Side-chain swaps in a minibinder against an SMP domain-containing protein

The target was an SMP domain-containing protein from the 50 kb inversion clade.

Target sequence: MSGHGQLKKPTHHEPVKHVDHDAPMVATGYGSAAIDGDPITIGEALEAVITSVGDKPVNQSDAAAISAAEIRATGEKNIRPGGVGAAAQSAATQNSHVTRREEMTRLSDVLTDATGKLPMDKAVTKEDAEAVYDAEVQSPRLGDAAQLNSEPGGVAASMVTAANLNQQN

Starting minibinder sequence: SMSLESKLVVVHELKTYIKANRKERKKAKKGSKIYKELTKAIRYYEQELANVLSTMTGEEIIYVARQIKKAQ

Structure prediction before any mutation:
Amino acid sequence: MSGHGQLKKPTHHEPVKHVDHDAPMVATGYGSAAIDGDPITIGEALEAVITSVGDKPVNQSDAAAISAAEIRATGEKNIRPGGVGAAAQSAATQNSHVTRREEMTRLSDVLTDATGKLPMDKAVTKEDAEAVYDAEVQSPRLGDAAQLNSEPGGVAASMVTAANLNQQN
Amino acid sequence: SMSLESKLVVVHELKTYIKANRKERKKAKKGSKIYKELTKAIRYYEQELANVLSTMTGEEIIYVARQIKKAQ
Repeated sequence: MSGHGQLKKPTHHEPVKHVDHDAPMVATGYGSAAIDGDPITIGEALEAVITSVGDKPVNQSDAAAISAAEIRATGEKNIRPGGVGAAAQSAATQNSHVTRREEMTRLSDVLTDATGKLPMDKAVTKEDAEAVYDAEVQSPRLGDAAQLNSEPGGVAASMVTAANLNQQN
Repeated sequence: SMSLESKLVVVHELKTYIKANRKERKKAKKGSKIYKELTKAIRYYEQELANVLSTMTGEEIIYVARQIKKAQ
């Protein structure tokens, strides 16, 4: 339990203080159970971003990557009004006018239920991951000022991981 | 180190607490005592989450995300 004043917590949960050790445990926890044998979809890869960097405010590179992912999922020429890409673009624009990080729209706000928000979905391919990577690093890079590399644990990273896992199956 | 099952539980719980505290903080007046206390709690949970996530591979992250979705 964190004893720091009258915090409005849903439960009196104390964060894990120290990990109980698994010695002499066999470290097999990952295998086929991690994937369930089903290919990872674009919607799922987007939702995985929530887990890694969901607390990060949405920026223009994120919005470009999410929009590209939506286009790859639907096969359509443009993102849909009211879709996940449109929400990400709106969030990125609004965040550029906000100075306090606490007030910004975050990746988790946009990507929650991405599997349900995509009108069509599909297994992530290498080509999908490449398209999303290119969007993430190139769209805001007029004059090389905006972003030099993809975000670790971000949209492109999740898509690349998903494509690699799908290829192994 | 932590088992993947333990990481799943911890990540899910931390994200839940961060979300709940942020929701409550939006109701509080900026600069108030409760706003500051909620901010401190959120930062504490964010640091703990970052610590756990730093030990995870991209594959583990996708697994955890898939399992959290199934639990909803």

All structures and binding outcomes described here were predicted by computation, and none was measured.

With K15Q+Y17E, both in the binder's first helix, the predicted affinity for the target rose. Lys15 had hydrogen-bonded to the backbone of target Ile50 and rested against Thr51, whereas Gln15 only grazed them. Tyr17 had lain against target Pro10, while Glu17 found no lasting partner. Losing contacts does not explain a gain, although the binder also shifted on the target and may have found a better overall fit. Neither swap was tested alone, so the credit belongs to the pair. This mutant became the parent, meaning the best design so far and the one on which further swaps were made.

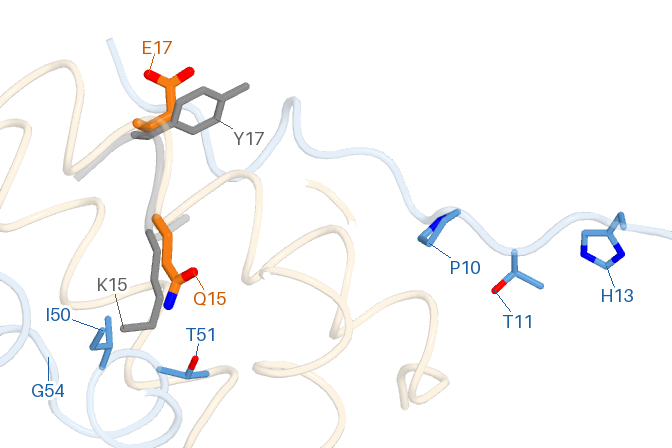
K15Q+Y17E, with old side chains in gray, new ones in orange, and target Pro10, Thr11, His13, Ile50, Thr51 and Gly54 in blue. Dashes in these pictures mark polar contacts in a single prediction; some don't hold up in repeat predictions, and the text doesn't count them.

The Q15Y mutant was built from that parent and was predicted to be a far weaker binder. Gln15 had sat lightly against target Ile50 and Thr51, but with tyrosine there the binder could not be placed with confidence. Both lysine and glutamine had been accommodated, which suggests that this spot suited a slender, flexible side chain better than a broad, rigid ring. Gln15 stayed.

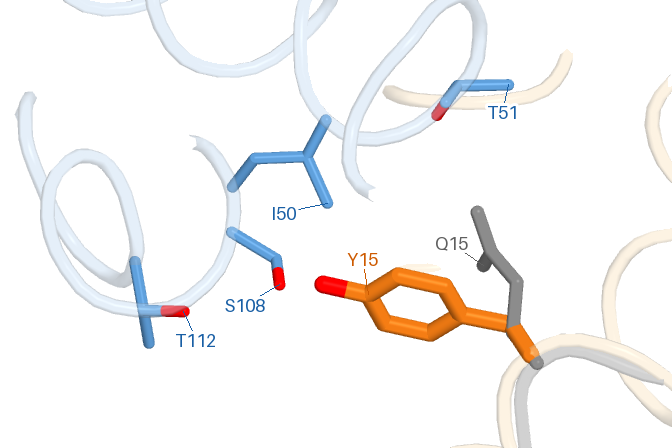
Q15Y laid onto the parent's pose, beside target Ile50, Thr51, Ser108 and Thr112.

For R66N, in the third helix, predicted binding moved sharply downward. Arg66 had formed a salt bridge with target Glu44 and hydrogen bonds to the backbone of Asp38 and Pro39, in a target loop. The mutant had no reliable bound arrangement. Asparagine can donate hydrogen bonds, but it is short and neutral, so it probably could neither span the gap to the loop nor replace the charge pairing. The swap was dropped.

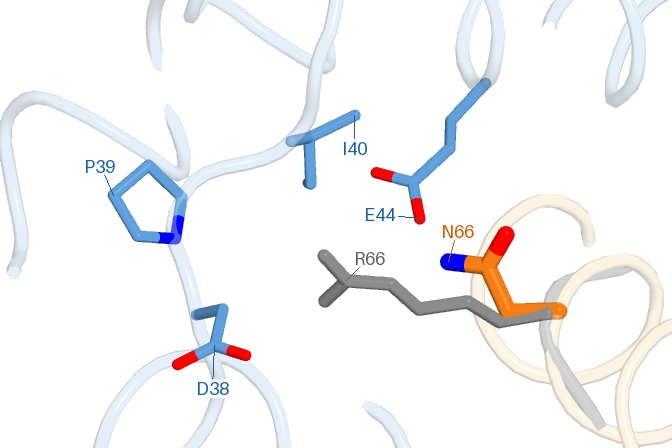
R66N laid onto the parent's pose, with target Asp38, Pro39, Ile40 and Glu44.

A65S yielded a binder expected to grip the target more firmly than the parent did. Ala65, in the third helix, had sat against Ala48 in a target helix. Ser65 kept that contact and added hydrogen bonds to the backbone of target Glu47 and Ala48 as the binder repositioned. A plausible reading is that serine was small enough for the close approach between the helices while offering a hydroxyl to the target's main chain. The swap was carried forward alongside K15Q+Y17E.

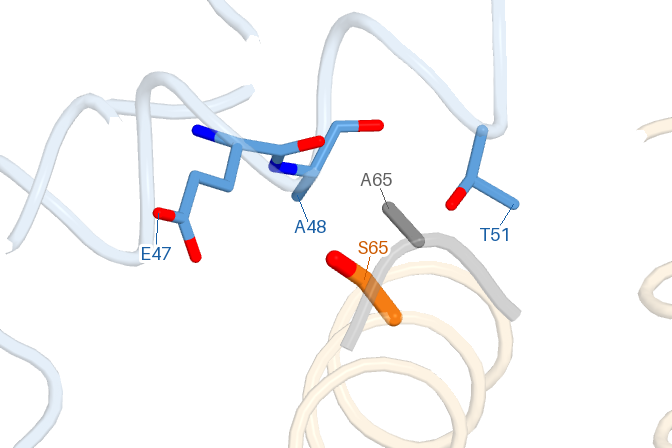
A65S, with target Glu47, Ala48 and Thr51.

With R66Y, the computed affinity fell steeply. Removing the arginine again took away its links to target Asp38, Pro39 and Glu44, and no trustworthy placement emerged for the mutant. Tyrosine reaches farther than asparagine, yet it also lacks a positive charge and arginine's fan of hydrogen-bond donors. Taken together, the two swaps suggest that this acidic patch needed more than bulk or a polar tip. The parent kept Arg66.

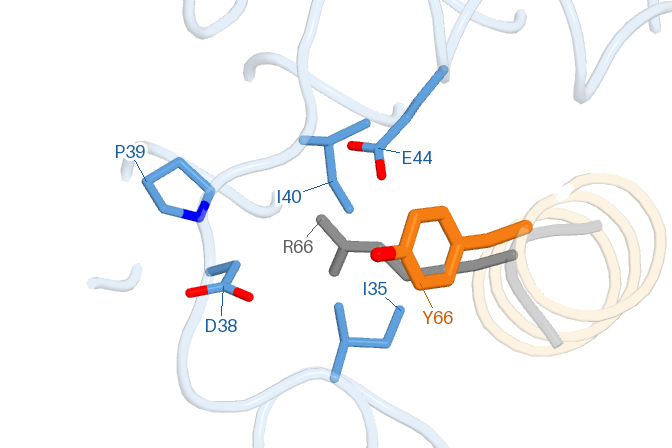
R66Y laid onto the parent's pose, with target Ile35, Asp38, Pro39, Ile40 and Glu44.

The E60V mutant, altered near the start of the third helix, was modelled as a much weaker binder than the parent. Glu60 had only brushed target Tyr30, yet with valine the binder's position on the target became uncertain. So slight a contact does not account for so large a loss. Valine branches close to the backbone and is less at home in helices than glutamate, so it may have disturbed the helix bearing most of the interface. Glu60 was retained.

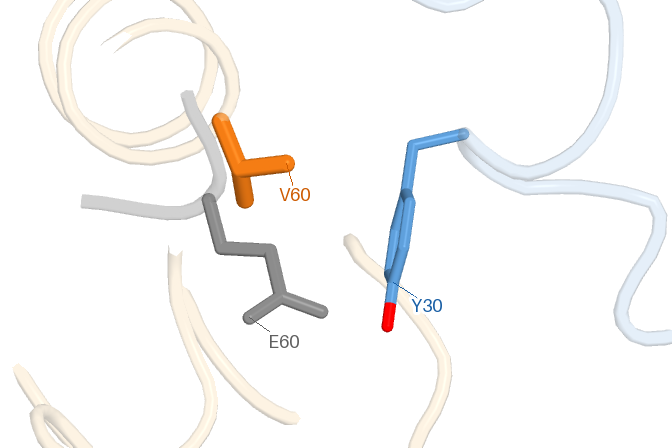
E60V, with target Tyr30.

For E5F+Y63V, the direction of predicted binding was downward. In the first helix, Glu5 had made no persistent contact, and Phe5 settled against target Asp22 and Ala23. In the third, Tyr63 had skimmed target Ala34 and Ile35, and Val63 had no regular partner. Elsewhere, binder Val9 met target Val16, binder Leu38 met target Leu7, and binder Ser65 gained a hydrogen bond to target Thr51 while losing the one to the Ala48 backbone. The added contacts did not bring a net benefit. A valine in the third helix may again have been costly, but the effects of the two swaps could not be separated, and neither was kept.

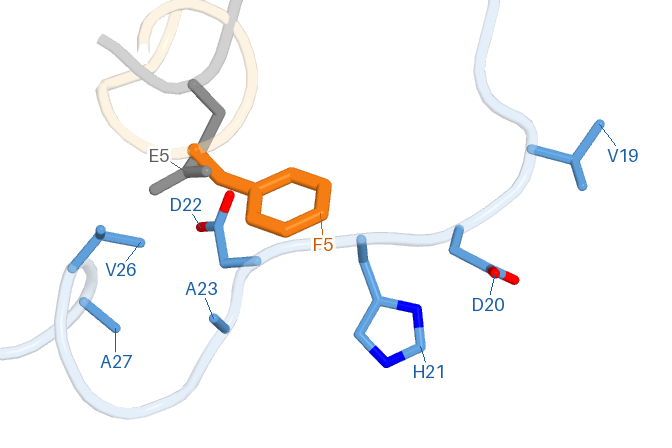
The E5F swap of E5F+Y63V, with target Val19, Asp20, His21, Asp22, Ala23, Val26 and Ala27.

K40Y gave a binder predicted to hold the target about as firmly as the parent. Lys40, in the second helix, had not engaged the target in any sustained way, whereas Tyr40 leaned on target Leu7. The binder moved, and its Ser65 lost the hydrogen bond to the backbone of target Ala48. An aromatic ring is a reasonable partner for leucine, but this loop contact may have been worth little, or been offset by the rearrangement. The parent was unchanged.

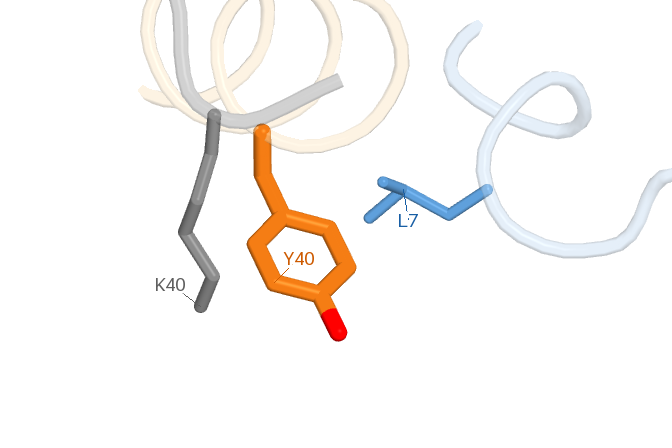
K40Y, with target Leu7.

With E5K+R43K, the modelled affinity stayed about where it was. The first swap reversed a charge in the first helix, and the second preserved one in the second helix. Neither position held on to the target before or after, although the binder's placement changed. Arg43 had formed a salt bridge with target Glu102 in the starting design, but that pairing was already absent from the parent, so there was probably little left to lose. The pair was not carried forward.

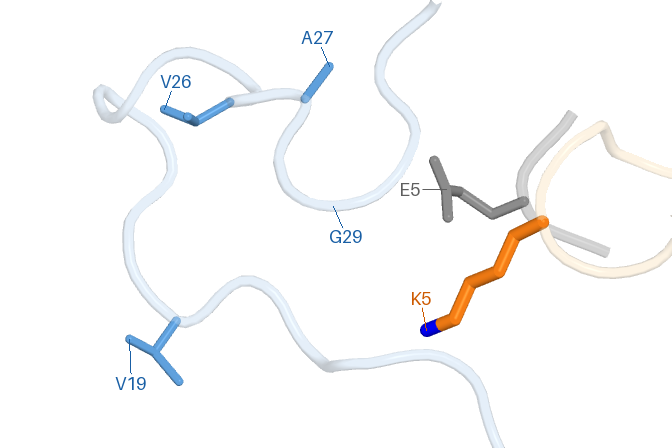
The E5K swap of E5K+R43K, with target Val19, Val26, Ala27 and Gly29.

The Y44W mutant, built from the same parent, was predicted to be neither appreciably stronger nor weaker. Tyr44, in the second helix, had lacked a stable contact. In a shifted pose, the larger Trp44 lay along target Lys8, Lys9 and Pro10. Tryptophan pairs well with proline rings and the hydrocarbon stems of lysines, but these belong to a loop near the target's amino terminus. If that loop is mobile, the cost of holding it still could have cancelled the benefit. Tyr44 remained.

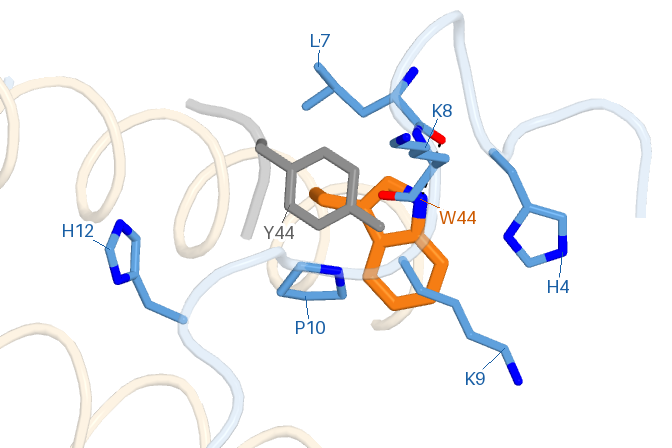
Y44W, with target His4, Leu7, Lys8, Lys9, Pro10 and His12.

For E48A, also in the second helix, predicted binding showed no clear movement either way. Neither the binder's glutamate nor the alanine replacing it made a durable contact. As the binder resettled, its Arg25 lost contact with target Glu102 but also moved away from the like charge of target Arg106. Those changes may have balanced, or both may have been minor. The swap was set aside.

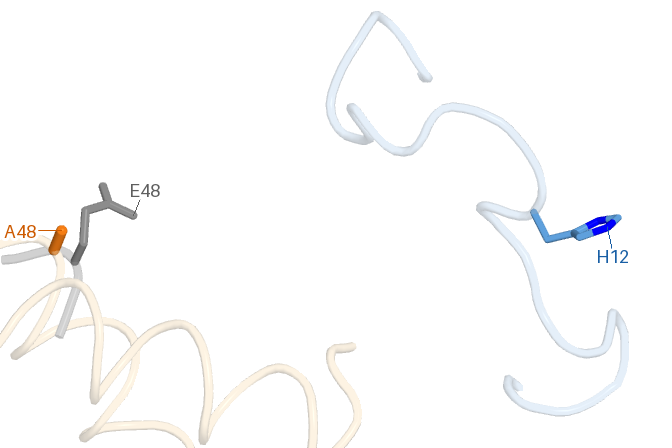
E48A, with target His12.

E5K alone yielded a binder computed to grip about as tightly as the parent. The pose changed, but Lys5, like Glu5, had no consistent partner on the target. This agreed with the earlier double mutant and suggested that the sign of the charge at binder position 5 mattered little. The parent kept Glu5.

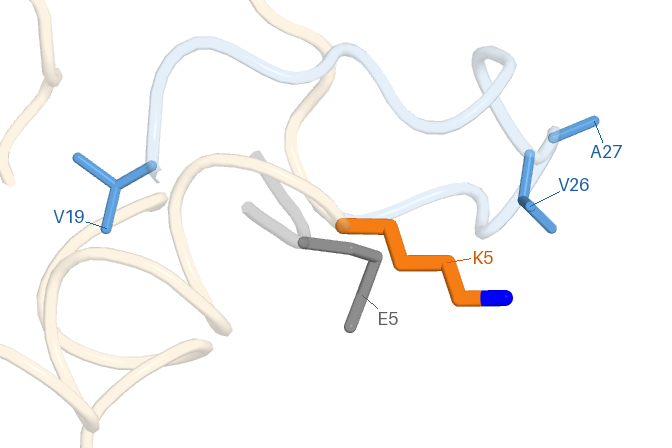
E5K, with target Val19, Val26 and Ala27.

With Y45L, the expected affinity remained close to the parent's. Neither Tyr45 nor Leu45, in the second helix, stayed in touch with the target. The binder shifted and, as with E48A, its Arg25 drew away from both target Glu102 and Arg106. The aromatic ring at this position appeared dispensable for binding, but leucine offered no advantage and was not adopted.

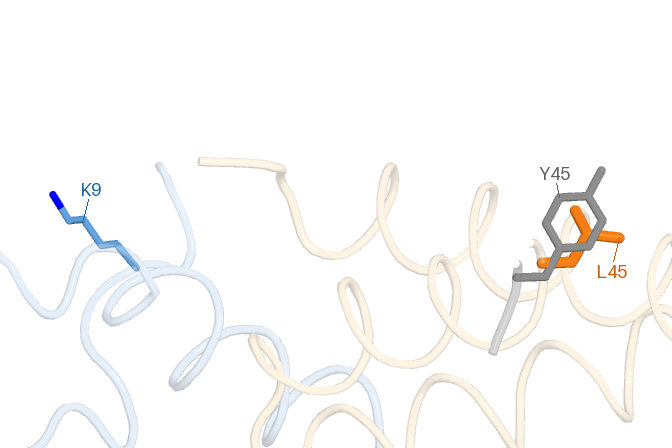
Y45L, with target Lys9.

The E13W mutant came out as a weaker predicted binder than the parent. Glu13, in the first helix, had made only glancing contact with target His12, while Trp13 pressed against target Pro10. The binder's position changed, separating its Lys30 from target Glu103 and breaking the hydrogen bond from its Ser65 to the backbone of target Ala48. Binder Arg25 also left the vicinity of target Arg106, which should have eased a repulsion. The bulky ring may have won its loop contact at the expense of the fit elsewhere, and Glu13 stayed.

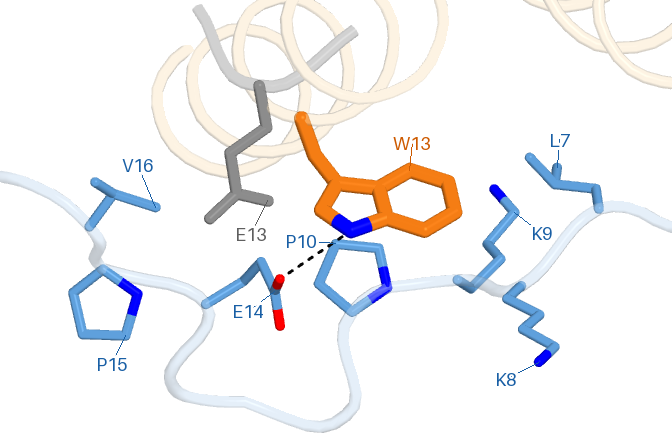
E13W, with target Leu7, Lys8, Lys9, Pro10, Glu14, Pro15 and Val16.

For L53V, near the end of the second helix, predicted binding moved strongly upward. Leu53 had rested on target Thr51 and Ser52, and the shorter Val53 touched only Ser52. The binder reseated, bringing its Ile61 against target Ala48, while its Ser65 gave up the hydrogen bond to that residue's backbone. Leucine may have been propping the surfaces apart, so that trimming it let the third helix fit more snugly against the target helix. The swap was kept.

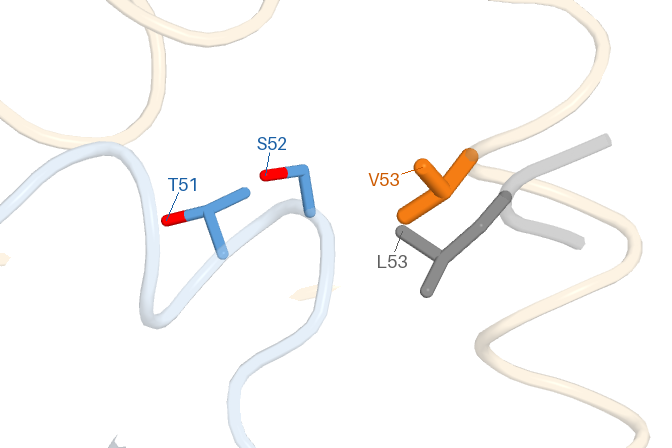
L53V, with target Thr51 and Ser52.

The best design overall was therefore K15Q+Y17E+L53V+A65S. It was predicted to bind far better than the starting design, and its interface was modelled with confidence.

Final sequence: SMSLESKLVVVHELQTEIKANRKERKKAKKGSKIYKELTKAIRYYEQELANVVSTMTGEEIIYVSRQIKKAQ

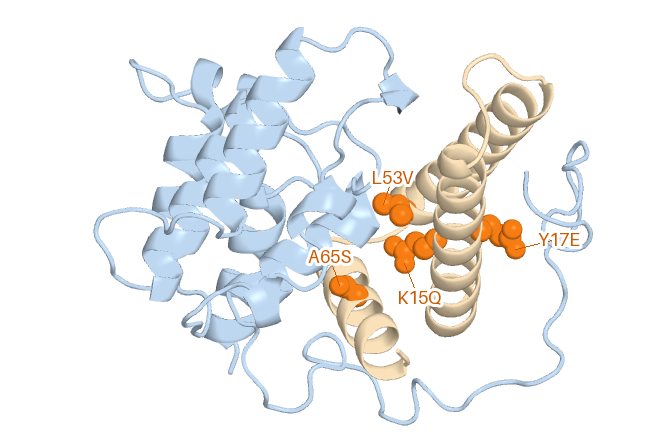
The whole final complex, with the target in pale blue, the binder in pale orange and the side chains changed by K15Q+Y17E+L53V+A65S as orange spheres.

The predictions favored an interface carried mainly by the binder's third helix, with long, positive side chains facing the target's acidic residues. The clearest requirement was Arg66, which paired with target Glu44 and bonded to the backbone of Asp38 and Pro39. Binder Lys69 similarly formed salt bridges with target Glu47 and Asp113 and a hydrogen bond to Thr115. Close packing came from binder Ile61 on target Ala48, Thr51 and Ser52, from Ile62 on target Ile40, Thr161 and Ala162, from Glu59 on target Thr161 and Leu165, and from Tyr63 on target Ala33. Outside that helix, binder Lys30 paired with target Glu103. Binder positions 30, 59, 61, 62 and 69 were never varied, so their roles rest on the modelled contacts alone.

Against the target helix running through Glu47 to Ser52, the predictions favored modest side chains on the binder: valine at 53, serine at 65, and glutamine at 15, the last introduced together with Glu17. The hydrogen bonds of Ser65 were absent from the final complex, so a close fit there may matter more than any particular bond.

The predictions argued against asparagine or tyrosine at binder position 66, tyrosine at 15, valine at 60, tryptophan at 13, and the E5F+Y63V pair. They were largely indifferent to lysine at 5 and to the swaps tried at 40, 43, 44, 45 and 48. No mutant that placed a new aromatic ring against the target's amino-terminal stretch improved predicted binding, whereas the largest gain came from a smaller side chain beside the main helical contact.